# Replacements in an antibody Fv against a Comamonadaceae DUF3297 family protein

Target, a DUF3297 family protein: MNETTPFPPLPDHLSIDQRSPFHVAAVFEHDVGIRLNDKERLDVAEYCISEGWVKVPAGKTLDRKGNPLLIKLKGKVEAFYL

Starting Fv, with heavy (HC) and light (LC) chains each numbered sequentially: VH: EVQLLESGGGLVQPGGSLRLSCAASGFSLISFSMAWVRQAPGKGLEWVSLLRGKTGETYYADSVKGRFTISRDNSKNTLFLQMNRLRVEDTAVYFCVRRSNKFSGSFGLWGRGTLVTVSS VL: DIQMTQSPSTLSASVGDRVTMTCRASQTIELVLAWYQQKPGKAPKLLIYQTSMLESGIPSRFSGSGSGTEFTLTISSLQPDDVATYYCQQYYDGYTFGLGTKVEIK

Modelled complex:
Amino acid sequence: MNETTPFPPLPDHLSIDQRSPFHVAAVFEHDVGIRLNDKERLDVAEYCISEGWVKVPAGKTLDRKGNPLLIKLKGKVEAFYL
Amino acid sequence: EVQLLESGGGLVQPGGSLRLSCAASGFSLISFSMAWVRQAPGKGLEWVSLLRGKTGETYYADSVKGRFTISRDNSKNTLFLQMNRLRVEDTAVYFCVRRSNKFSGSFGLWGRGTLVTVSS
Amino acid sequence: DIQMTQSPSTLSASVGDRVTMTCRASQTIELVLAWYQQKPGKAPKLLIYQTSMLESGIPSRFSGSGSGTEFTLTISSLQPDDVATYYCQQYYDGYTFGLGTKVEIK
Repeated sequence: MNETTPFPPLPDHLSIDQRSPFHVAAVFEHDVGIRLNDKERLDVAEYCISEGWVKVPAGKTLDRKGNPLLIKLKGKVEAFYL
Repeated sequence: EVQLLESGGGLVQPGGSLRLSCAASGFSLISFSMAWVRQAPGKGLEWVSLLRGKTGETYYADSVKGRFTISRDNSKNTLFLQMNRLRVEDTAVYFCVRRSNKFSGSFGLWGRGTLVTVSS
Repeated sequence: DIQMTQSPSTLSASVGDRVTMTCRASQTIELVLAWYQQKPGKAPKLLIYQTSMLESGIPSRFSGSGSGTEFTLTISSLQPDDVATYYCQQYYDGYTFGLGTKVEIK
């Protein structure tokens, strides 16, 4: 199949969780990179550029439903297509 | 449906060359970083090469640098691995893989693999 | 280069057992670790990414934890379908896989 997929504008707020109101399926047809304070992060579940934070797993900690607990890390956030 | 299908494996003598292909369907190669991962018979997994989707940057494991070239043809939605100066230790099943679309560098989609045997 | 050490090499357990296997990195990889399942003659399948995030379609009996240099994969109740070799993989700096843990049923 010889197709080119458009690169939609990256939103200010984006979540990998399909149940989130901040999930944008068209963006996830692409490979997206995230930097926090100029360092690429590979453990991001959600970001907000204007508010300056990312959410990442807390490692061992789970919520009541057995999902990874997310913690907010603040800083300069950039999103880009890879 | 989203699929990766490798081809081009076979038997080759040491010092020879082989070109692997990976036909992608259900998504565009320019949208994702793609990689090759290999597995020697009865052994573990070894990353070989990666090609960024949008930027086109290429990366290679030290063991193959200078001998292997990753590339793609966007009009055919096909990824390639050109393997030159093959050695016996390059014998492996070669998997075409797609990098995850969840802000992660993990490999979420795998082809079935193609066997490359380097033997006298 | 970041080396990944998995233990045990082989793990035998009964159906229904809680199974835990470990993966240790030679230097910190923060949370940047994935787990894969591979059955004989098949391609690996991604189970867990970012240490603890379950991939879509993977049964909830699989879970991952850890940080820094030490990580675990747990199967809460072993099923016959879980007989496979499990690989950890860091993607913090380059890509390095462990040598695998083969899970068998007694």

All structures and binding effects are computational predictions, not experimental measurements.

## LC L to N at position 31 and V to A at position 32

In CDR-L1, LC L31 rests on target P57 and LC V32 on target L42. Compared with the starting sequence, the double mutant is predicted to bind better, and it becomes the parent sequence.

LC N31 hydrogen-bonds to target D43 and the P57 backbone, while LC A32 only grazes target L42 and D43. An amide beside a small residue plausibly suits this partly polar surface, although the two contributions cannot be separated.

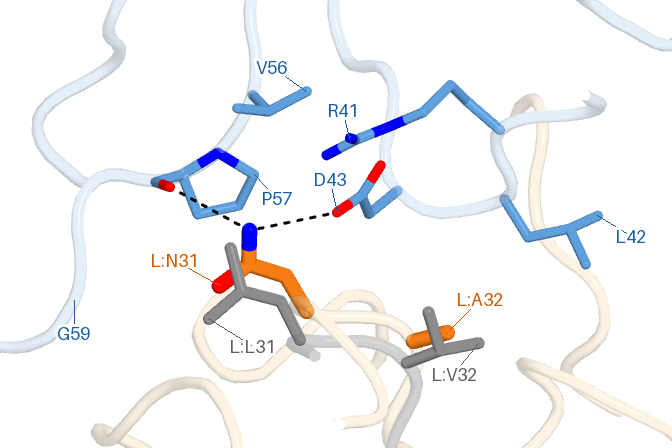
LC L to N at position 31 and V to A at position 32 near target L42, D43 and P57, with old side chains gray, new ones orange and target residues blue. In every panel, a dashed line is a polar contact in that particular model; a bond that most other predictions lack is treated as absent in the text.

## LC N to I at position 31 and M to F at position 53

LC N31 hydrogen-bonds to target D43 and P57, and LC M53 in CDR-L2 touches target P68. Following these replacements, the binder is expected to bind far less tightly, so the parent sequence stays.

LC F53 reaches target I16, A45, P57, P68 and L70, but LC I31 makes no hydrogen bonds and LC Y49 loses target I16. The extra packing may not repay these losses.

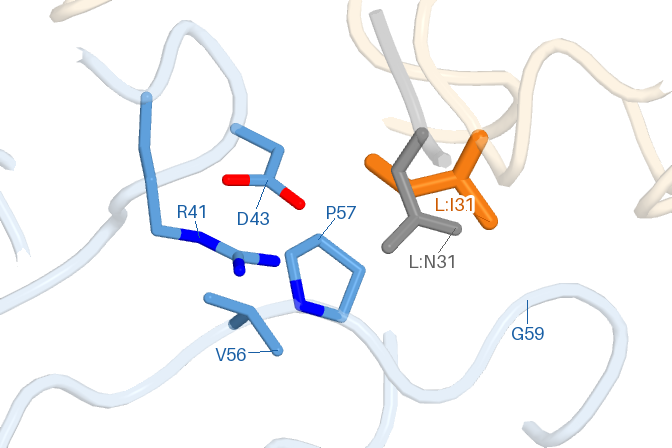
LC N to I at position 31 near target D43 and P57.

## HC R to V at position 99

HC R99 in CDR-H3 forms a salt bridge with target D31. With valine, the predicted association seems to hold, and arginine is retained.

HC V99 has no stable target contact. The salt bridge apparently adds little here, perhaps because pairing the charges barely offsets their desolvation.

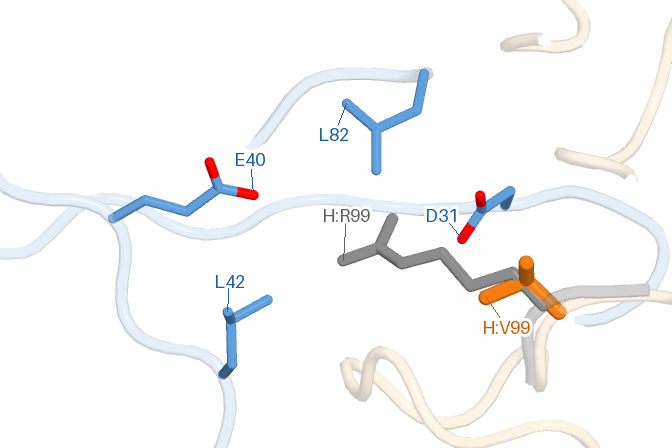
HC R to V at position 99 near target D31.

## HC S to K at position 31 and LC N to G at position 31

HC S31 in CDR-H1 hydrogen-bonds to target H30 and the D31 backbone, while LC N31 engages target D43 and P57. The mutant's computed binding is roughly equivalent to that of the parent sequence, which is kept.

HC K31 exchanges the H30 bond for a salt bridge with target E29. LC G31 keeps only its backbone bond to target D43. Gains and losses may cancel, or that backbone bond may matter more than the amide.

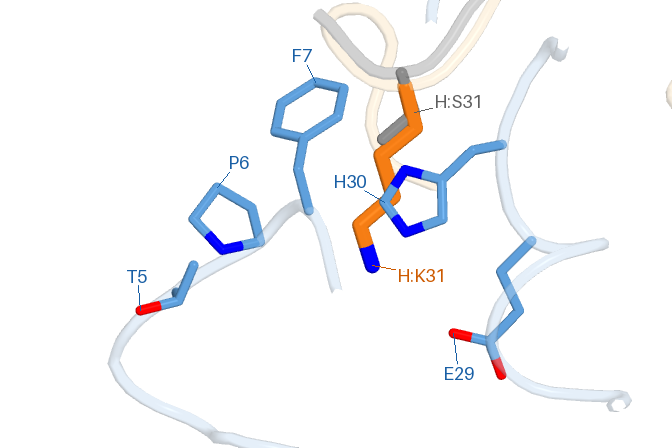
HC S to K at position 31 near target E29 and H30.

## HC S to D at position 28 and S to I at position 31

In CDR-H1, HC S28 brushes target T4 and T5, and HC S31 bonds to target H30 and D31. The mutant is expected to bind less tightly and is dropped.

HC D28 makes no lasting contact, and HC I31 merely packs against target H30. Backbone bonds from HC S33 to target D31 and HC G53 to target L82 also vanish. This thinner polar network may explain the decline.

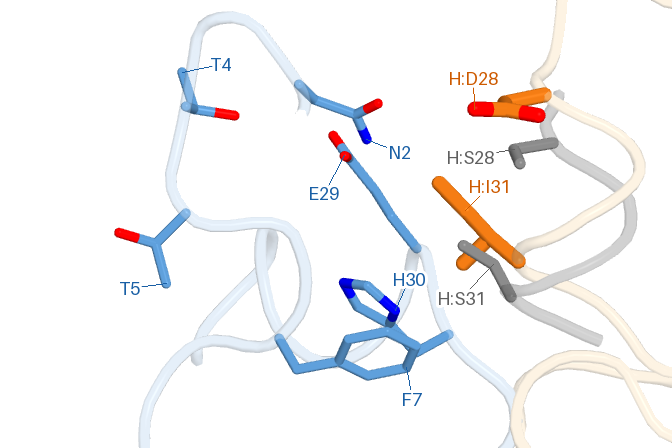
HC S to D at position 28 and S to I at position 31 near target T4, T5 and H30.

## HC F to I at position 32

HC F32 in CDR-H1 lies against target E29 and H30. With isoleucine, the modelled association seems to improve, and this mutant becomes the parent sequence.

HC I32 packs on target H30 and D31. In CDR-H2, HC R52 gains a salt bridge with target D31 and HC K54 reaches target Y81, although several hydrogen bonds disappear. The smaller aliphatic group probably lets the loops settle more favorably.

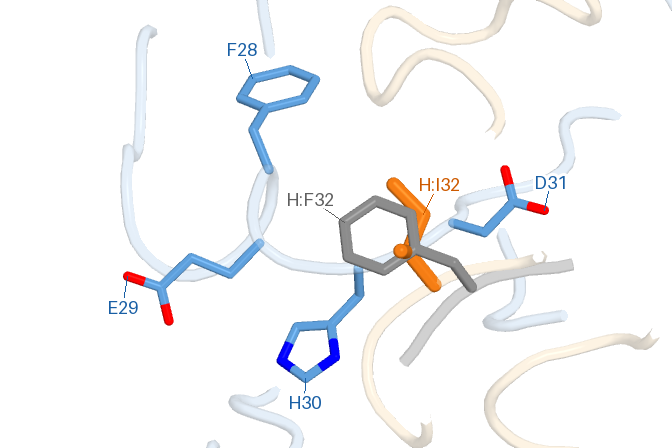
HC F to I at position 32 near target E29, H30 and D31.

## HC R to T at position 99 and LC Y to R at position 91

HC R99 pairs with target D31, and LC Y91 in CDR-L3 covers target L42. Predicted binding is worse than for the parent sequence, and neither replacement is kept.

HC T99 hydrogen-bonds to target D31, while LC R91 scarcely reaches target L42. Since valine was tolerated at HC 99 in an earlier parent, lost aromatic packing is the likelier cause.

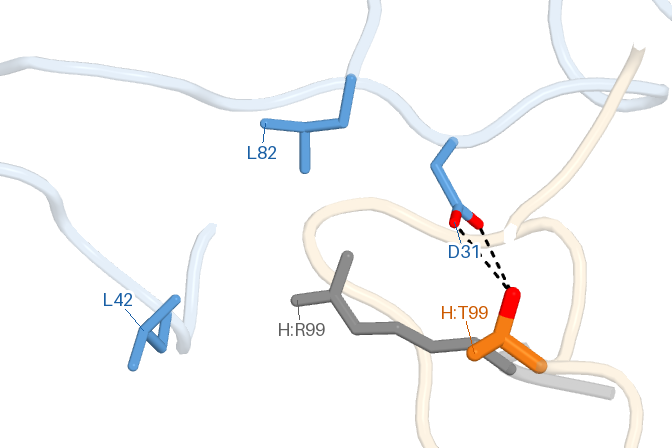
HC R to T at position 99 near target D31 and L42.

## HC S to G at position 104 and LC Y to W at position 49

HC S104 in CDR-H3 grazes target L42, and LC framework residue Y49 contacts target I16. Following these replacements, weaker binding is expected, and the parent sequence stands.

Both new residues keep the same partners, so the contacts do not explain the decline.

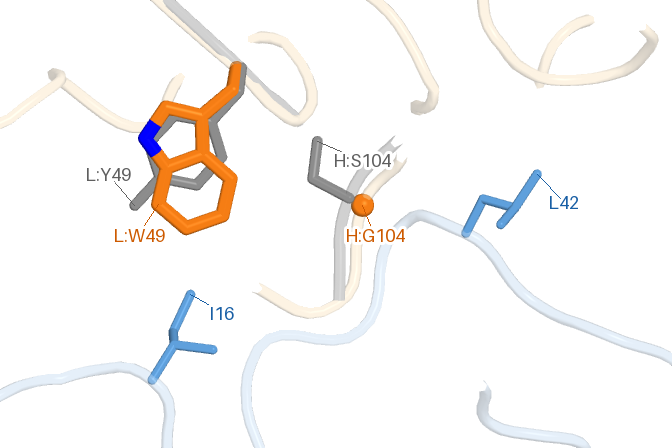
HC S to G at position 104 and LC Y to W at position 49 near target L42 and I16.

## HC L to V at position 29 and LC M to L at position 53

HC L29 in CDR-H1 has no consistent target contact, and LC M53 now touches target P57. With both replacements, the predicted association seems to improve, giving a new parent sequence.

LC L53 sits on target P68, and HC V29 remains out of contact. HC S33 and T55 gain backbone bonds to target D31 and L82, respectively, while HC S31 loses its bond to target D31. Either replacement could be responsible, possibly through subtle repositioning.

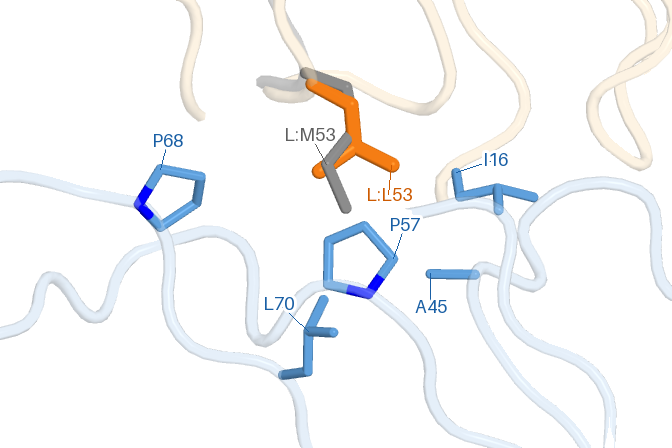
LC M to L at position 53 near target P57 and P68.

## HC S to W at position 28 and LC A to I at position 32

HC S28 skims target E3 and T4, as LC A32 does target L42 and D43. Computed binding is far worse than for the parent sequence, and the mutant is discarded.

HC W28 finds no steady partner. LC I32 packs against target L42 and D43, but LC N31 loses its backbone bond to target D43 and LC E30 its salt bridge with target R41. Added bulk may displace CDR-L1.

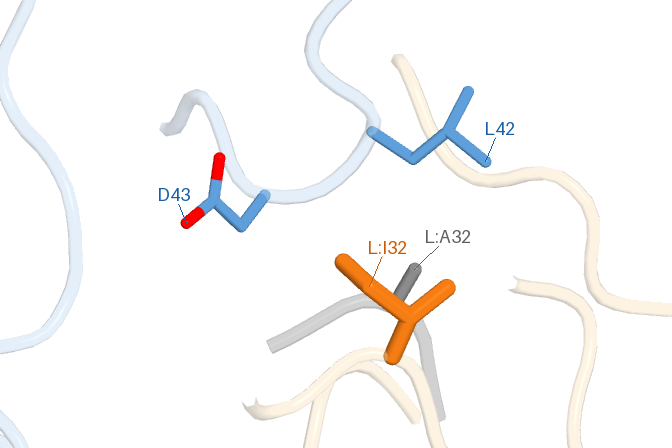
LC A to I at position 32 near target L42 and D43.

## HC I to Y at position 32

HC I32 packs against target H30 and D31. Following this replacement, the binder is predicted to bind less tightly, so isoleucine stays.

HC Y32 lies against target E29 instead, which phenylalanine also touched. Both aromatics fare worse than isoleucine, suggesting that a ring fits this loop less well.

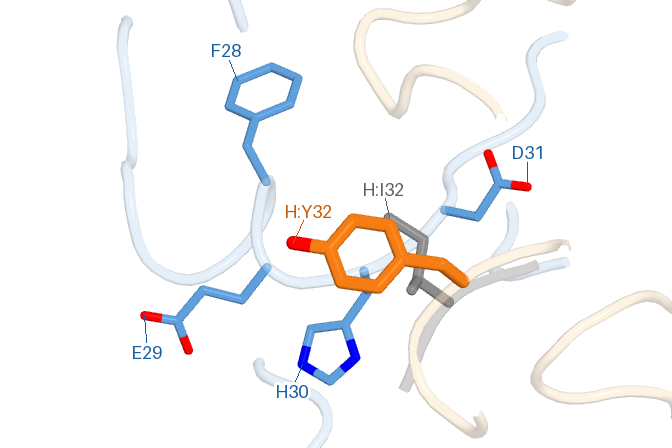
HC I to Y at position 32 near target E29, H30 and D31.

## LC N to L at position 31 and A to L at position 32

LC N31 bonds to target D43 and P57, and LC A32 lightly touches target L42 and D43. With two leucines, the modelled association deteriorates sharply, and the parent sequence is retained.

LC L32 packs on target L42 and D43, but LC L31 makes no hydrogen bonds. LC E30 loses target R41, and LC Y92 loses target K39. Hydrophobic bulk again appears to disrupt this polar network.

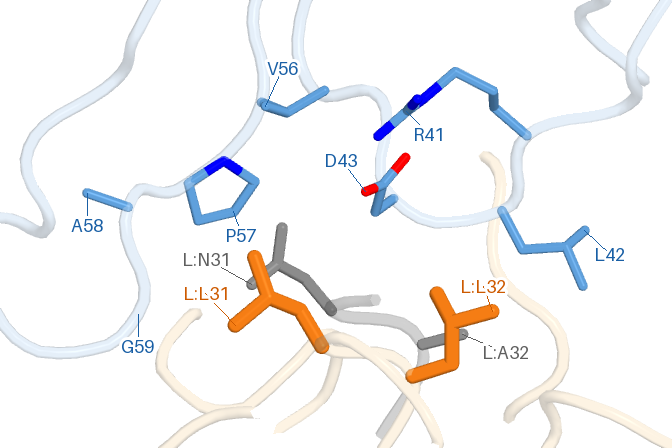
LC N to L at position 31 and A to L at position 32 near target L42, D43 and P57.

## LC Y to E at position 92

LC Y92 in CDR-L3 packs against and hydrogen-bonds to target K39. Predicted binding is about equivalent, and tyrosine is kept.

LC E92 only brushes target K39 and L42, forming no salt bridge. The tyrosine contact seems dispensable.

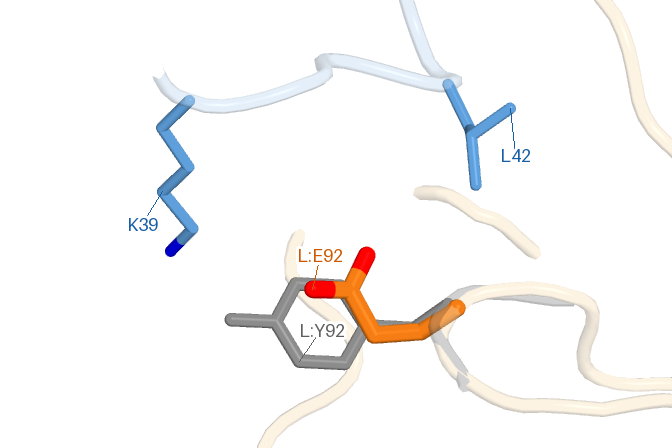
LC Y to E at position 92 near target K39 and L42.

## HC N to F at position 101 and LC S to D at position 52

HC N101 in CDR-H3 hydrogen-bonds to the target F28 backbone, and LC S52 in CDR-L2 touches target P68. The mutant is expected to bind much less tightly and is not adopted.

HC F101 packs on target F28 and E29 without that bond. LC D52 keeps target P68 and bonds to the G59 backbone. Losing the amide's bond or placing a charge beside proline could each be costly.

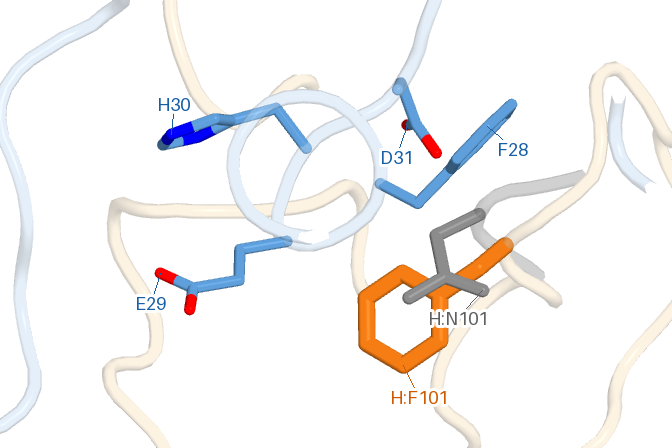
HC N to F at position 101 near target F28 and E29.

## HC S to G at position 31 and LC L to A at position 53

HC S31 makes a backbone hydrogen bond to target H30, and LC L53 rests on target P68. With these replacements, the predicted association deteriorates greatly, leaving the parent sequence in place.

HC G31 bonds to the target D31 backbone, but HC I32 loses its packing and HC S33 its backbone bond there. LC A53 hardly reaches target P68. Trimming both side chains may loosen two separate patches.

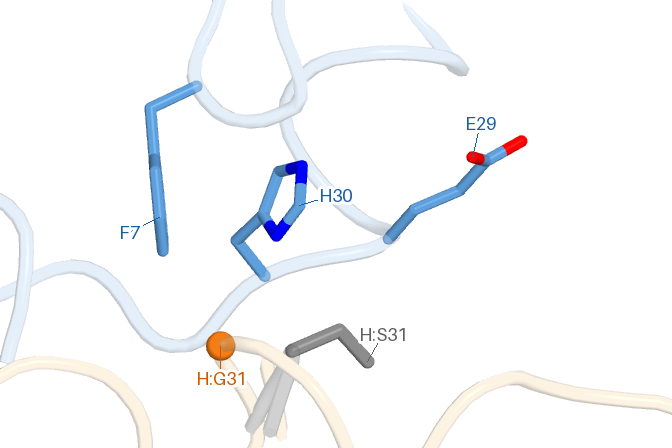
HC S to G at position 31 near target E29 and H30.

## HC G to D at position 53 and K to R at position 54

HC G53 grazes target L82, while HC K54 packs on target F7 and Y81 and forms a backbone bond with L82. Computed binding is far worse, and the parent sequence is kept.

The mutant cannot be placed reliably on the target, so its contacts are unknown. Aspartate might crowd target L82 or disturb a turn that needs glycine, but this is conjecture.

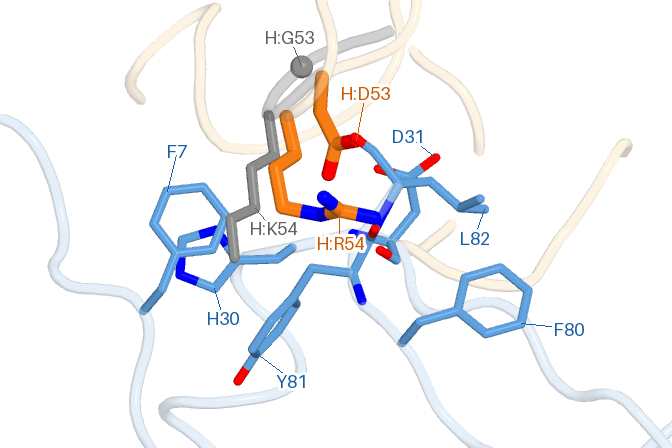
HC G to D at position 53 and K to R at position 54, overlaid on the parent's pose near target F7, Y81 and L82.

## Final design and the target's preferences

The best design carries HC V29 and I32 with LC N31, A32 and L53. It is predicted to bind far better than the starting Fv, with a confidently modelled interface.

Final sequence: VH: EVQLLESGGGLVQPGGSLRLSCAASGFSVISISMAWVRQAPGKGLEWVSLLRGKTGETYYADSVKGRFTISRDNSKNTLFLQMNRLRVEDTAVYFCVRRSNKFSGSFGLWGRGTLVTVSS VL: DIQMTQSPSTLSASVGDRVTMTCRASQTIENALAWYQQKPGKAPKLLIYQTSLLESGIPSRFSGSGSGTEFTLTISSLQPDDVATYYCQQYYDGYTFGLGTKVEIK

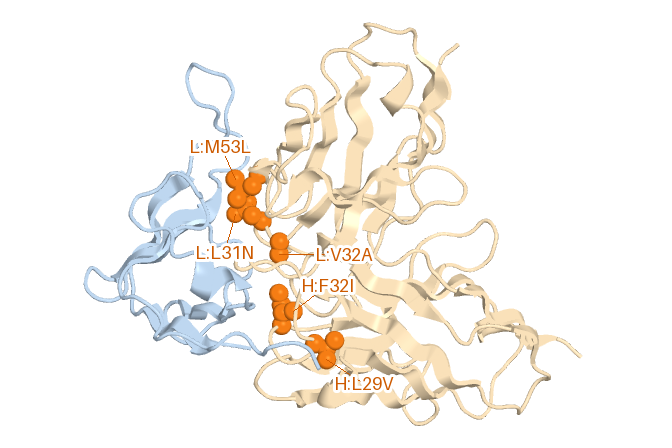
The final complex, with the target pale blue, the binder pale orange and side chains differing from the start as orange spheres.

The modelled interface centers on HC F103, never replaced here, whose ring contacts target L14, I16, F28, V32, I34, V44, A45 and Y47. Around it, the predictions favor isoleucine over aromatics at HC 32, against target H30 and D31, and asparagine beside a small residue at LC 31 and 32, facing target D43. On evidence from paired replacements, they also favor a medium aliphatic group at LC 53, tyrosine at LC 91, asparagine at HC 101, and retaining HC G53 and K54 beside target L82.

HC R99 and LC Y92 appear replaceable. The predictions chiefly disfavor bulky hydrophobic residues at LC 31 and 32, and more broadly the exchange of hydrogen bonds for extra packing around target D43 and F28.